# Reworking a Minibinder Loop and Helix Against a DUF3783 Domain

The target was a DUF3783 domain-containing protein from Eubacteriales, and the binder was a minibinder of 92 residues.

Target: MKARIVTKIPERVLLFAIDKTVQEKLNGILQKLDIQSHTVINRELGQDVGYLAGFHGFQEKPMSDVVPPASEGVLCMCGMSSQRIDCFIKTLKEYQIDIPIKATVTATNQKWSFGALVEELNREHEAILKQQNSR

Starting binder: QLSPEEIYRRLSPEDRARLLRFLREARRAKDPAEFRAAYIRQVLRSPRLRALRRALFRAAGLPAFDDGPPSFMGGIPPDEVLEMFEDFVRRQ

The predicted pose of the binder on its target:
Amino acid sequence: MKARIVTKIPERVLLFAIDKTVQEKLNGILQKLDIQSHTVINRELGQDVGYLAGFHGFQEKPMSDVVPPASEGVLCMCGMSSQRIDCFIKTLKEYQIDIPIKATVTATNQKWSFGALVEELNREHEAILKQQNSR
Amino acid sequence: QLSPEEIYRRLSPEDRARLLRFLREARRAKDPAEFRAAYIRQVLRSPRLRALRRALFRAAGLPAFDDGPPSFMGGIPPDEVLEMFEDFVRRQ
């Protein structure tokens, strides 16, 4: 099955456009659960998701200036099992941490640039919000 | 929690027809936007098919994302989501 999360790599979350007050609360949770974090800066948007996640087989690309995609916050979970993801999401709920877009790194999307991932997540999010109240 | 097989067995004829309609529309989708429209219309508007989706994602080791604005694919490409549903239905 192609839609498969990658496990057994140090657990990491990739953060983009996360508000500072949310980041501070999140840092406490990440330390408690022993999850690494990396805040993606704009010049890293051209890097492969797998490179930023710390996965083997990915090389750093030249840094570039790109126009960042608009975002109200993205959290991408890397190297975490389904059980660990559920634990982390439950903990976020307990602390009332609201991050609009959450995603997981898969065998396919790890090969995308991080900017391309954010743009796709934005399209998914927008489509659902547009349809959310239609019956 | 019910397995995907248990949820599938309990689908009404109406929900089963919706699932098959989703598969047909998703296979014909020319781009991700057409796929998203079919998925939202057929799967996300049915409580039973939403439950099937959640169970399929959990069985695949993916998060179900049951709360907040749904990110129904969580960065997973449409063709892989479609394959997940097709492989499951084929096995029934």

All structures and outcomes described here came from computation, not measurement; they are likely, but nobody has verified them.

The target's binding site combined three kinds of surface. One helix offered Ser82, Ile85, Asp86, Ile89 and Lys93. A second, long helix offered Glu120, Arg123, Glu124, Ala127, Ile128 and Gln131. Between them ran a strand containing Lys102, Ala103 and Thr104. The binder met the long helix mainly through its own third helix, where Arg36 paired with target Glu120 and Ile40 lay against Ala127 and Ile128. A long binder loop, from about Pro63 to Pro77, covered the strand and reached both target helices.

Each mutant below is compared with the parent, meaning the best design up to that point.

## 1. Gln42 to Asn and Leu62 to His

With Gln42 to Asn and Leu62 to His in place, the target was predicted to be engaged better than by the starting design. This mutant became the parent. Residue 42, on the third helix, had no steady target contact before or after. In the loop, Leu62 had lightly touched target Ser82, whereas His62 lightly touched Thr106. Elsewhere, binder Phe65 gained contact with Ile85 and Thr104, and Arg58 settled against Ser82. The wider contact of Phe65 may have helped, but the separate effects of the two edits were not resolved.

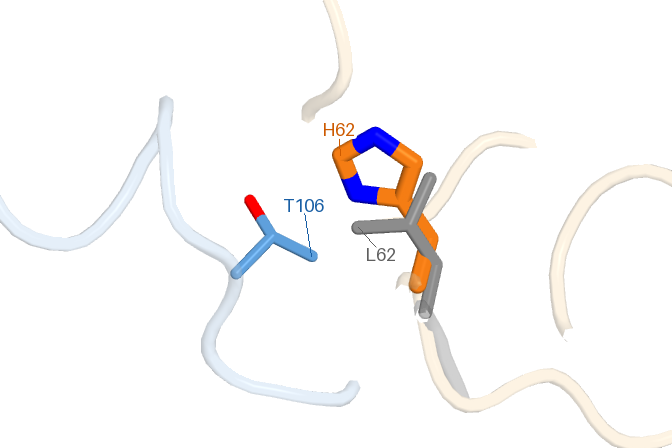
Leu62 to His, with the old side chain in gray, the new one in orange and target residue Thr106 in blue. Throughout, dashed lines are the polar contacts of just the one model drawn; some don't hold up in repeat predictions, and the text doesn't count them.

## 2. Arg54 to Asp, Arg58 to Tyr and Pro70 to Arg

Binding strength for the mutant with Arg54 to Asp, Arg58 to Tyr and Pro70 to Arg was predicted to be far lower than for the parent, which was kept. In the parent, Arg54 and Arg58 on the fourth helix both formed salt bridges with target Asp86, and Arg58 also lay against Ser82. Pro70, in the loop, made slight contact with Pro100, Glu124, His125 and Ile128. The model reached no reliable placement for the mutant, so its new contacts could not be read. One plausible factor is that Asp54 put a negative charge near the negative Asp86.

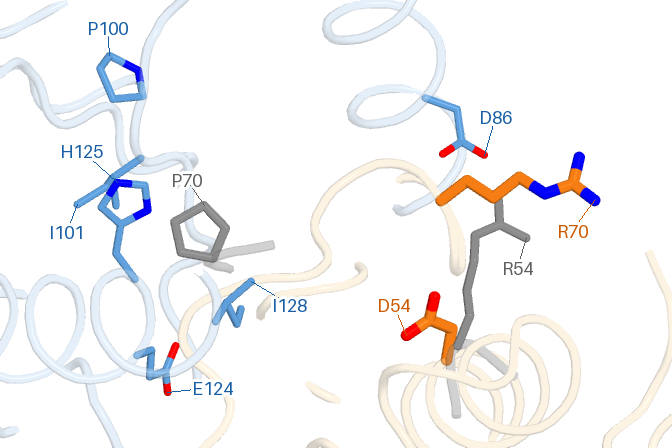
Pro70 to Arg and Arg54 to Asp, shown near target residues Asp86, Pro100, Ile101, Glu124, His125 and Ile128.

## 3. Phe65 to Ala and Phe72 to Tyr

Against the parent, Phe65 to Ala with Phe72 to Tyr was predicted to leave the binder a poorer binder, and the parent stayed. Both residues sat in the loop. Phe65 had covered a broad patch of the target: Met77, Ile85, Ile89, Lys102, Ala103 and Thr104. Phe72 had lain against Glu124 and Ile128. The mutant's placement was uncertain. Ala is much smaller than Phe and probably could not fill the same patch, though the share owed to Tyr72 remained unknown.

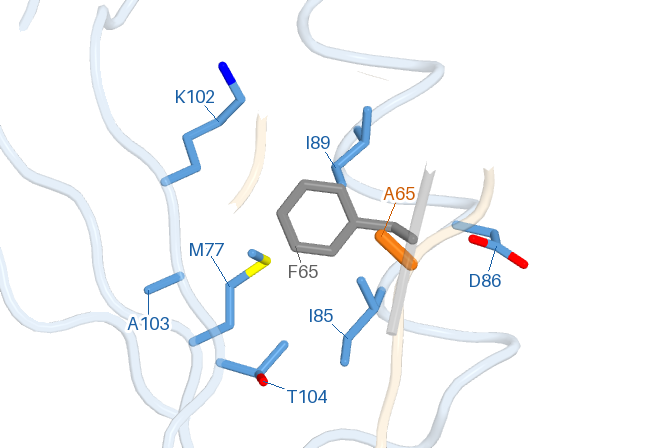
Phe65 to Ala, shown with target residues Met77, Ile85, Asp86, Ile89, Lys102, Ala103 and Thr104.

## 4. Arg36 to Tyr, Ala37 to Gln and Phe65 to Thr

Our model estimated that Arg36 to Tyr, Ala37 to Gln and Phe65 to Thr together greatly diminished binding, so the parent was retained. Arg36, on the third helix, had formed a salt bridge with target Glu120 and rested against Arg123, Glu124 and Ala127. Its neighbor Ala37 only grazed Gln131, while Phe65 covered the patch around Met77 and Ile85. No dependable pose emerged for the mutant. Tyr36 lacked the positive charge that had paired with Glu120, which may have contributed, but the three edits were not separated.

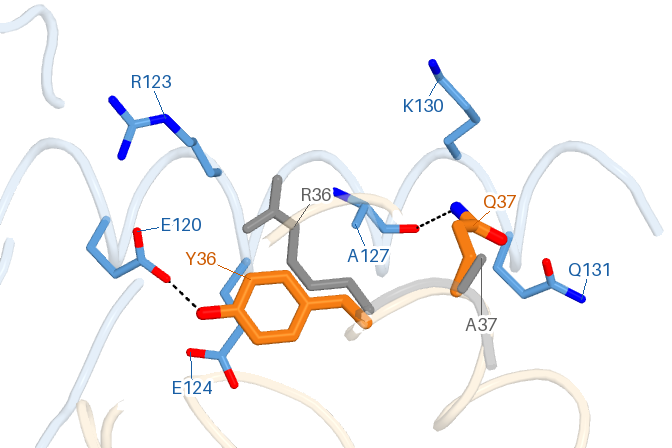
Arg36 to Tyr and Ala37 to Gln, shown with target residues Glu120, Arg123, Glu124, Ala127, Lys130 and Gln131.

## 5. Asn42 to Gln, Pro70 to Ser and Met73 to Gln

Under Asn42 to Gln, Pro70 to Ser and Met73 to Gln, the interface with the target was predicted to become much stronger, and this mutant became the parent. Gln42 restored the starting residue and still made no steady contact. Ser70 kept a light touch on target Ile128 and added one on Gln132. Met73 had lain against Glu124; Gln73 instead lightly met Thr104. The backbone of Ala37 gained a hydrogen bond to Gln131, and that of Gly75 gained one to Glu124. Polar side chains may have suited this part of the loop better, although no single edit could be credited.

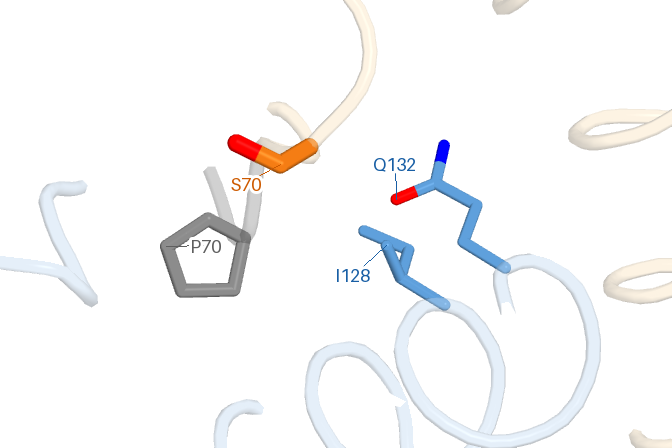
Pro70 to Ser, shown with target residues Ile128 and Gln132.

## 6. Ala64 to Glu, Pro69 to Ser and Phe72 to Trp

Seemingly, the predicted affinity of the mutant with Ala64 to Glu, Pro69 to Ser and Phe72 to Trp was far lower than the parent's, and the parent stayed. All three positions lay in the loop. Ala64 had slight contact with target Ser82, Pro69 had slight contact with Ile128, and Phe72 lay more firmly against Glu124 and Ile128. The mutant's pose was too uncertain to interpret. Trp is bulkier than Phe and may have fitted poorly at position 72, but the other two edits could equally have mattered.

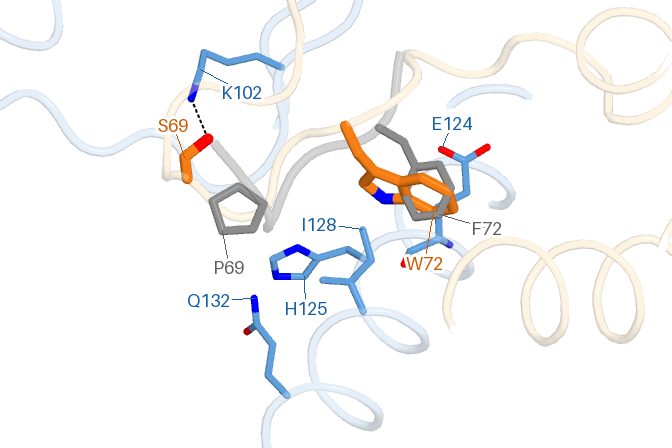
Phe72 to Trp and Pro69 to Ser, shown with target residues Lys102, Glu124, His125, Ile128 and Gln132.

## 7. Pro69 to Asp and Gln73 to Phe

With Pro69 to Asp and Gln73 to Phe in place, the target was predicted to be engaged far worse than by the parent, which was kept. Asp69 touched target Ile128 as lightly as Pro69 had. Residue 73 moved from a light contact with Thr104 to one with Glu124. Ser71 gained a hydrogen bond to Glu124, and Arg36 no longer sat close to the like-charged Arg123. Against these gains, the hydrogen bonds from the Ala37 backbone and the Arg45 side chain to Gln131 disappeared. Their loss may explain part of the decline, but hardly its full size.

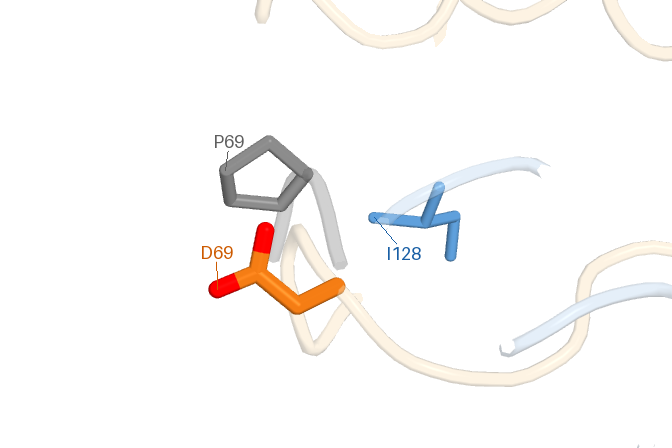
Pro69 to Asp, shown with target residue Ile128.

## 8. Ser70 to Ile, Gln73 to Ser and Glu80 to Val

Binding strength for the mutant with Ser70 to Ile, Gln73 to Ser and Glu80 to Val was predicted to be far lower than for the parent, which remained in place. Ile70 kept its touch on target Ile128 but lost the one on Gln132. Ser73 lightly met Lys102 in place of Thr104. Glu80, on the fifth helix, had made a hydrogen bond to Thr108; Val80 made no steady contact. Hydrogen bonds from Arg45 to Gln131 and from the Gly75 backbone to Glu124 also vanished. Val's nonpolar side chain could not replace the bond from Glu80, a likely part of the loss.

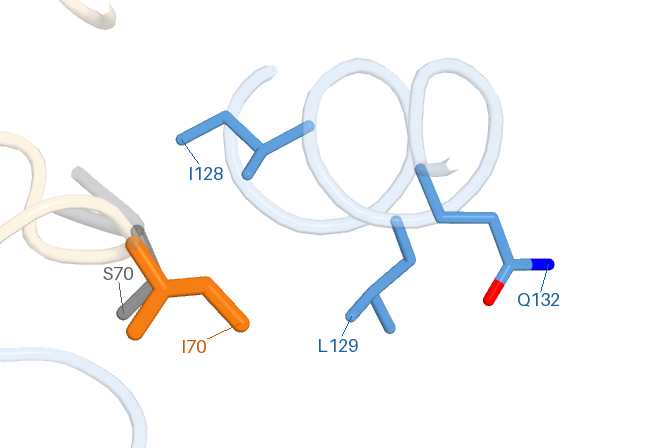
Ser70 to Ile, shown with target residues Ile128, Leu129 and Gln132.

## 9. Pro63 to Asn, Asp67 to Glu and Phe72 to Glu

Against the parent, Pro63 to Asn, Asp67 to Glu and Phe72 to Glu were together predicted to leave the binder a far poorer binder, so the parent was kept. In the loop, the backbone of Pro63 had made a hydrogen bond to target Thr104, and Asp67 had formed salt bridges with Lys93 and Lys102. Phe72 had lain against Glu124 and Ile128. The mutant's contacts could not be trusted. Glu72 introduced a negative charge where the parent had met the negative Glu124, so repulsion was a plausible contributor.

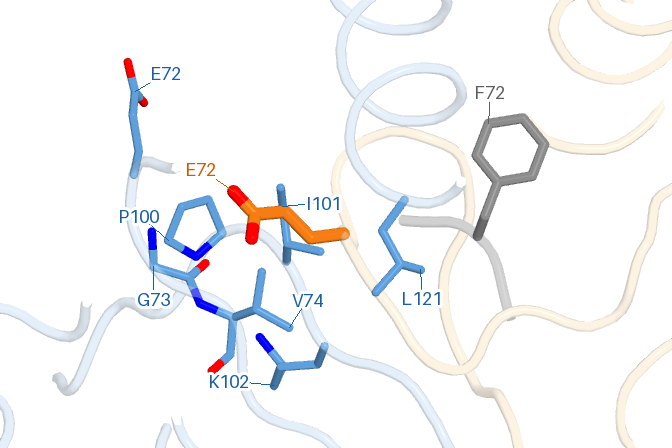
Phe72 to Glu, shown near target residues Glu72, Gly73, Val74, Pro100, Ile101, Lys102 and Leu121.

## 10. Ile40 to Lys, Arg45 to Pro and Ala64 to Gly

Our model estimated that Ile40 to Lys, Arg45 to Pro and Ala64 to Gly together sharply diminished binding, and the parent stood. Ile40, on the third helix, had rested against target Ala127, Ile128 and Gln131. Further along that helix, Arg45 had made hydrogen bonds to both the side chain and the backbone of Gln131. Ala64 had only brushed Ser82. The new pose was unreliable. Lys40 placed a charge where a nonpolar side chain had met Ala127 and Ile128, a probable but unisolated source of harm.

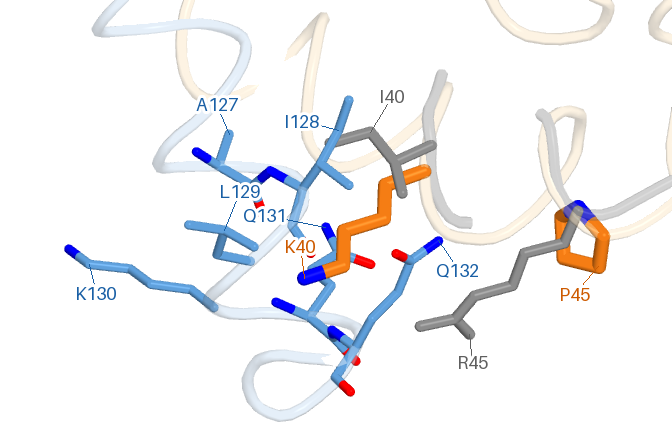
Ile40 to Lys and Arg45 to Pro, shown near target residues Ala127, Ile128, Leu129, Lys130, Gln131 and Gln132.

## 11. Tyr39 to Phe, Phe72 to Thr and Ile76 to Val

Under Tyr39 to Phe, Phe72 to Thr and Ile76 to Val, the interface with the target was predicted to become much weaker, and the parent was kept. Tyr39, on the third helix, had no steady target contact. Ile76, in the loop, had slight contact with target Thr106 and Glu124. Phe72 had made the most substantial contact of the three, against Glu124 and Ile128. The model did not settle on a clear arrangement for the mutant. Thr72 lacked the aromatic surface of Phe, which may have cost contact with Ile128.

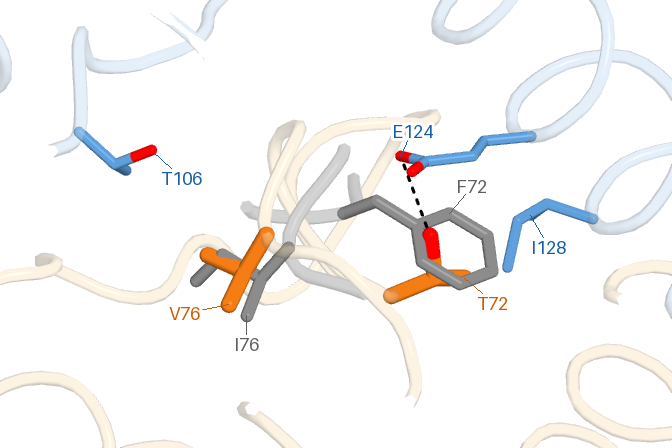
Phe72 to Thr and Ile76 to Val, shown with target residues Thr106, Glu124 and Ile128.

## 12. Ile40 to Val, Pro63 to Met and Asp66 to Asn

Seemingly, the predicted affinity of the mutant with Ile40 to Val, Pro63 to Met and Asp66 to Asn was far lower than the parent's, and the parent remained. Ile40 had lain against target Ala127, Ile128 and Gln131. Pro63 had contacted Thr104 and held a backbone hydrogen bond to it. Asp66 had lightly touched Lys93. Again the mutant's pose was unclear. Asn66 lacked the negative charge that Asp had placed near Lys93, but that contact was slight, and the size of the loss went unexplained.

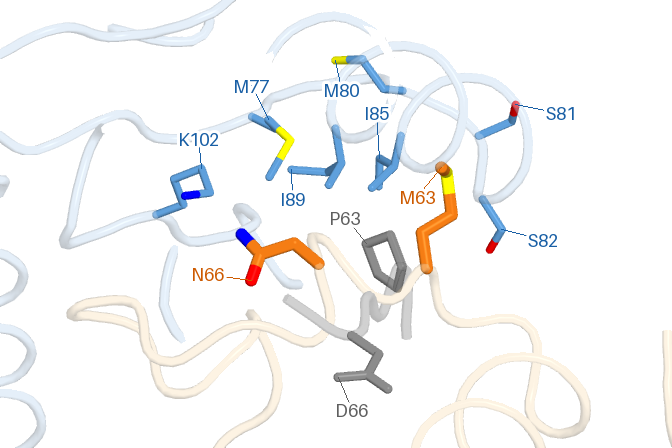
Pro63 to Met and Asp66 to Asn, shown near target residues Met77, Met80, Ser81, Ser82, Ile85, Ile89 and Lys102.

## 13. Arg45 to Ser

With Arg45 to Ser in place, the target was predicted to be engaged about as well as by the parent, which was not replaced. Arg45, on the third helix, had made hydrogen bonds to the side chain and backbone of target Gln131. Ser45 made no steady contact, and the Gly75 backbone also lost its hydrogen bond to Glu124. Because this edit stood alone, the result suggested that the bonds from Arg45 added little net strength.

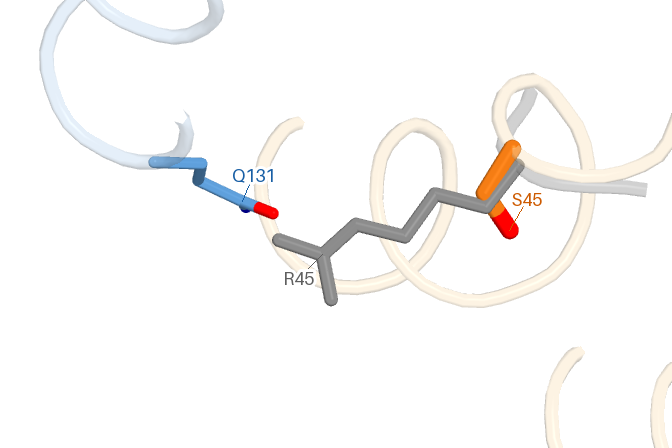
Arg45 to Ser, shown with target residue Gln131.

## 14. His62 to Leu

Binding strength for the His62 to Leu mutant was predicted to be higher than for the parent, and the mutant took its place. The edit restored the starting residue at this loop position. His62 had only grazed target Thr106; Leu62 lay firmly against it. As a single edit, it could be credited with the gain in this context. The nonpolar side chain probably suited the closer contact better than the polar His ring.

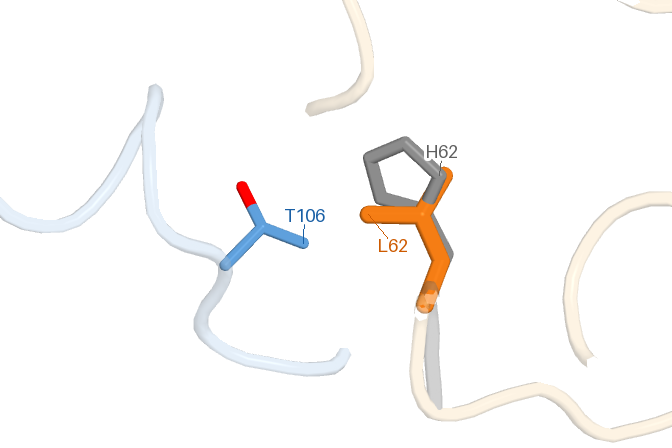
His62 to Leu, shown with target residue Thr106.

## 15. Ile40 to Ala, Arg54 to Glu and Arg58 to Ile

Against the parent, Ile40 to Ala, Arg54 to Glu and Arg58 to Ile were together predicted to leave the binder a far poorer binder, and the parent was retained. Ala40 kept contact with target Ala127 and Ile128 but lost Gln131. Glu54 and Ile58 gave up the salt bridges that both Arg residues had made with Asp86, though Ile58 still lay against Ser82. Arg41 and Leu44 gained contacts, while the hydrogen bonds from Ala37 and Arg45 to Gln131 were lost. Glu54, negative like Asp86, may have added repulsion.

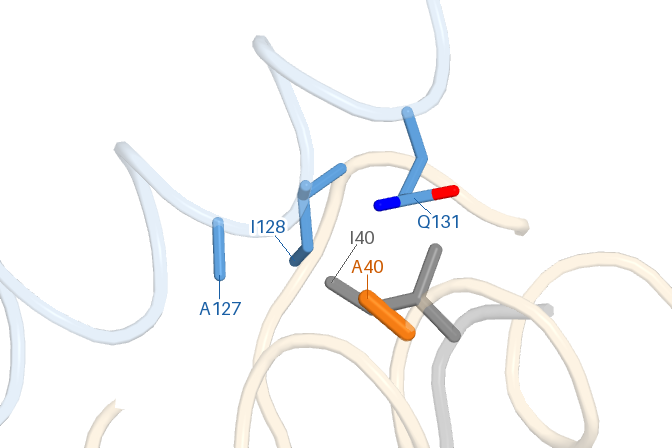
Ile40 to Ala, shown with target residues Ala127, Ile128 and Gln131.

## 16. Arg41 to Lys, Pro63 to Lys and Phe65 to Asp

Our model estimated that Arg41 to Lys, Pro63 to Lys and Phe65 to Asp together greatly diminished binding, so the parent stayed. Arg41 had only touched target Gln131. Pro63 had met Thr104 through both surface contact and a backbone hydrogen bond. Phe65 had covered Met77, Ile85, Lys102, Ala103 and Thr104. No trustworthy pose was found for the mutant. Asp65 put a small, charged group where an aromatic ring had met largely nonpolar residues, a likely contributor.

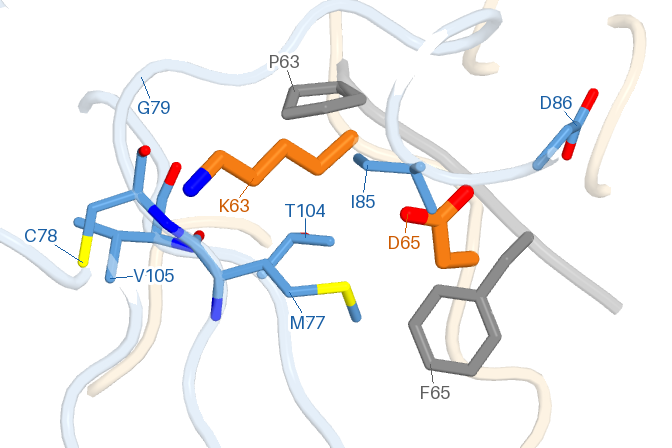
Phe65 to Asp and Pro63 to Lys, shown near target residues Met77, Cys78, Gly79, Ile85, Asp86, Thr104 and Val105.

## 17. Arg54 to Ser, Arg58 to Leu and Phe65 to Tyr

Under Arg54 to Ser, Arg58 to Leu and Phe65 to Tyr, the interface with the target was predicted to become stronger, and this mutant replaced the parent. Ser54 made no steady contact, and Leu58 only touched target Ser82, so both salt bridges with Asp86 were gone. Tyr65 lay against Met77, Ile85, Ile89 and Thr104. Pro63 gained contact with Ile85 but lost its backbone hydrogen bond to Thr104. Tyr65 kept an aromatic ring over the nonpolar patch, which may have helped offset the losses; the edits were not tested apart.

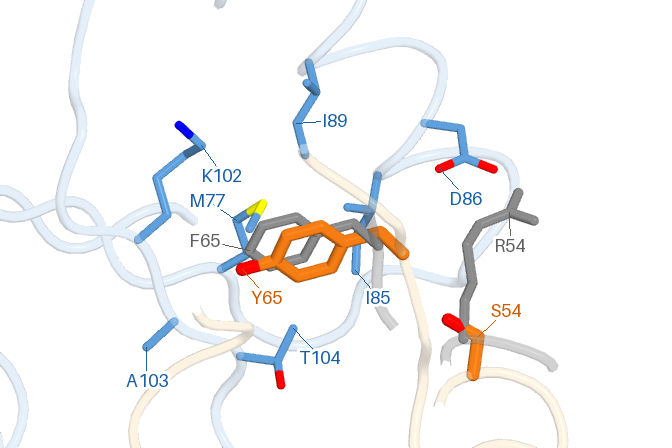
Phe65 to Tyr and Arg54 to Ser, shown with target residues Met77, Ile85, Asp86, Ile89, Lys102, Ala103 and Thr104.

## The final design

The last mutant was the best overall, and it was predicted to bind far better than the starting design. It differed from that design by Arg54 to Ser, Arg58 to Leu, Phe65 to Tyr, Pro70 to Ser and Met73 to Gln. Residues 42 and 62 had returned to their original Gln and Leu.

Final binder: QLSPEEIYRRLSPEDRARLLRFLREARRAKDPAEFRAAYIRQVLRSPRLRALRSALFLAAGLPAYDDGPSSFQGGIPPDEVLEMFEDFVRRQ

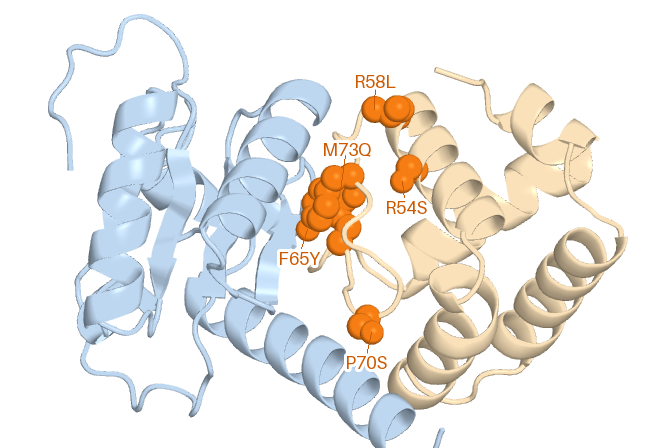
The whole final complex, with the target in pale blue, the binder in pale orange and the side chains that differ from the start as orange spheres.

## What this target wants from a binder

The predictions favored an aromatic residue at binder position 65, over target Met77, Ile85 and Ile89. Phe and Tyr both served there, while mutants carrying Ala, Thr or Asp declined. Phe72, against Glu124 and Ile128, was best left alone: every mutant that changed it did worse, though always with other edits present. Ile40 followed the same pattern against Ala127 and Ile128, and a nonpolar side chain of its size remained the safest choice. At position 62, Leu was favored over His by a direct test.

Charge needed placing with care. Arg36 paired with target Glu120, and Asp67 paired with Lys93 and Lys102; both were worth keeping, although neither was tested alone. Acidic residues at position 54, near Asp86, appeared only in mutants that fell sharply. Yet the Arg residues at 54 and 58 were not essential, since the final design improved without them. Arg45 was also dispensable.

In the loop, Ser70 and Gln73 belonged to the favored combination, and replacing Gln73 with Phe or Ser accompanied large losses. Pro63 and Glu80, which met Thr104 and Thr108, were prudent to preserve.

Overall, the predictions favored a nonpolar and aromatic core, polar residues along the loop beside it, and opposite charges facing each other. They disfavored small or charged replacements in that core and acidic groups near the target's own acids.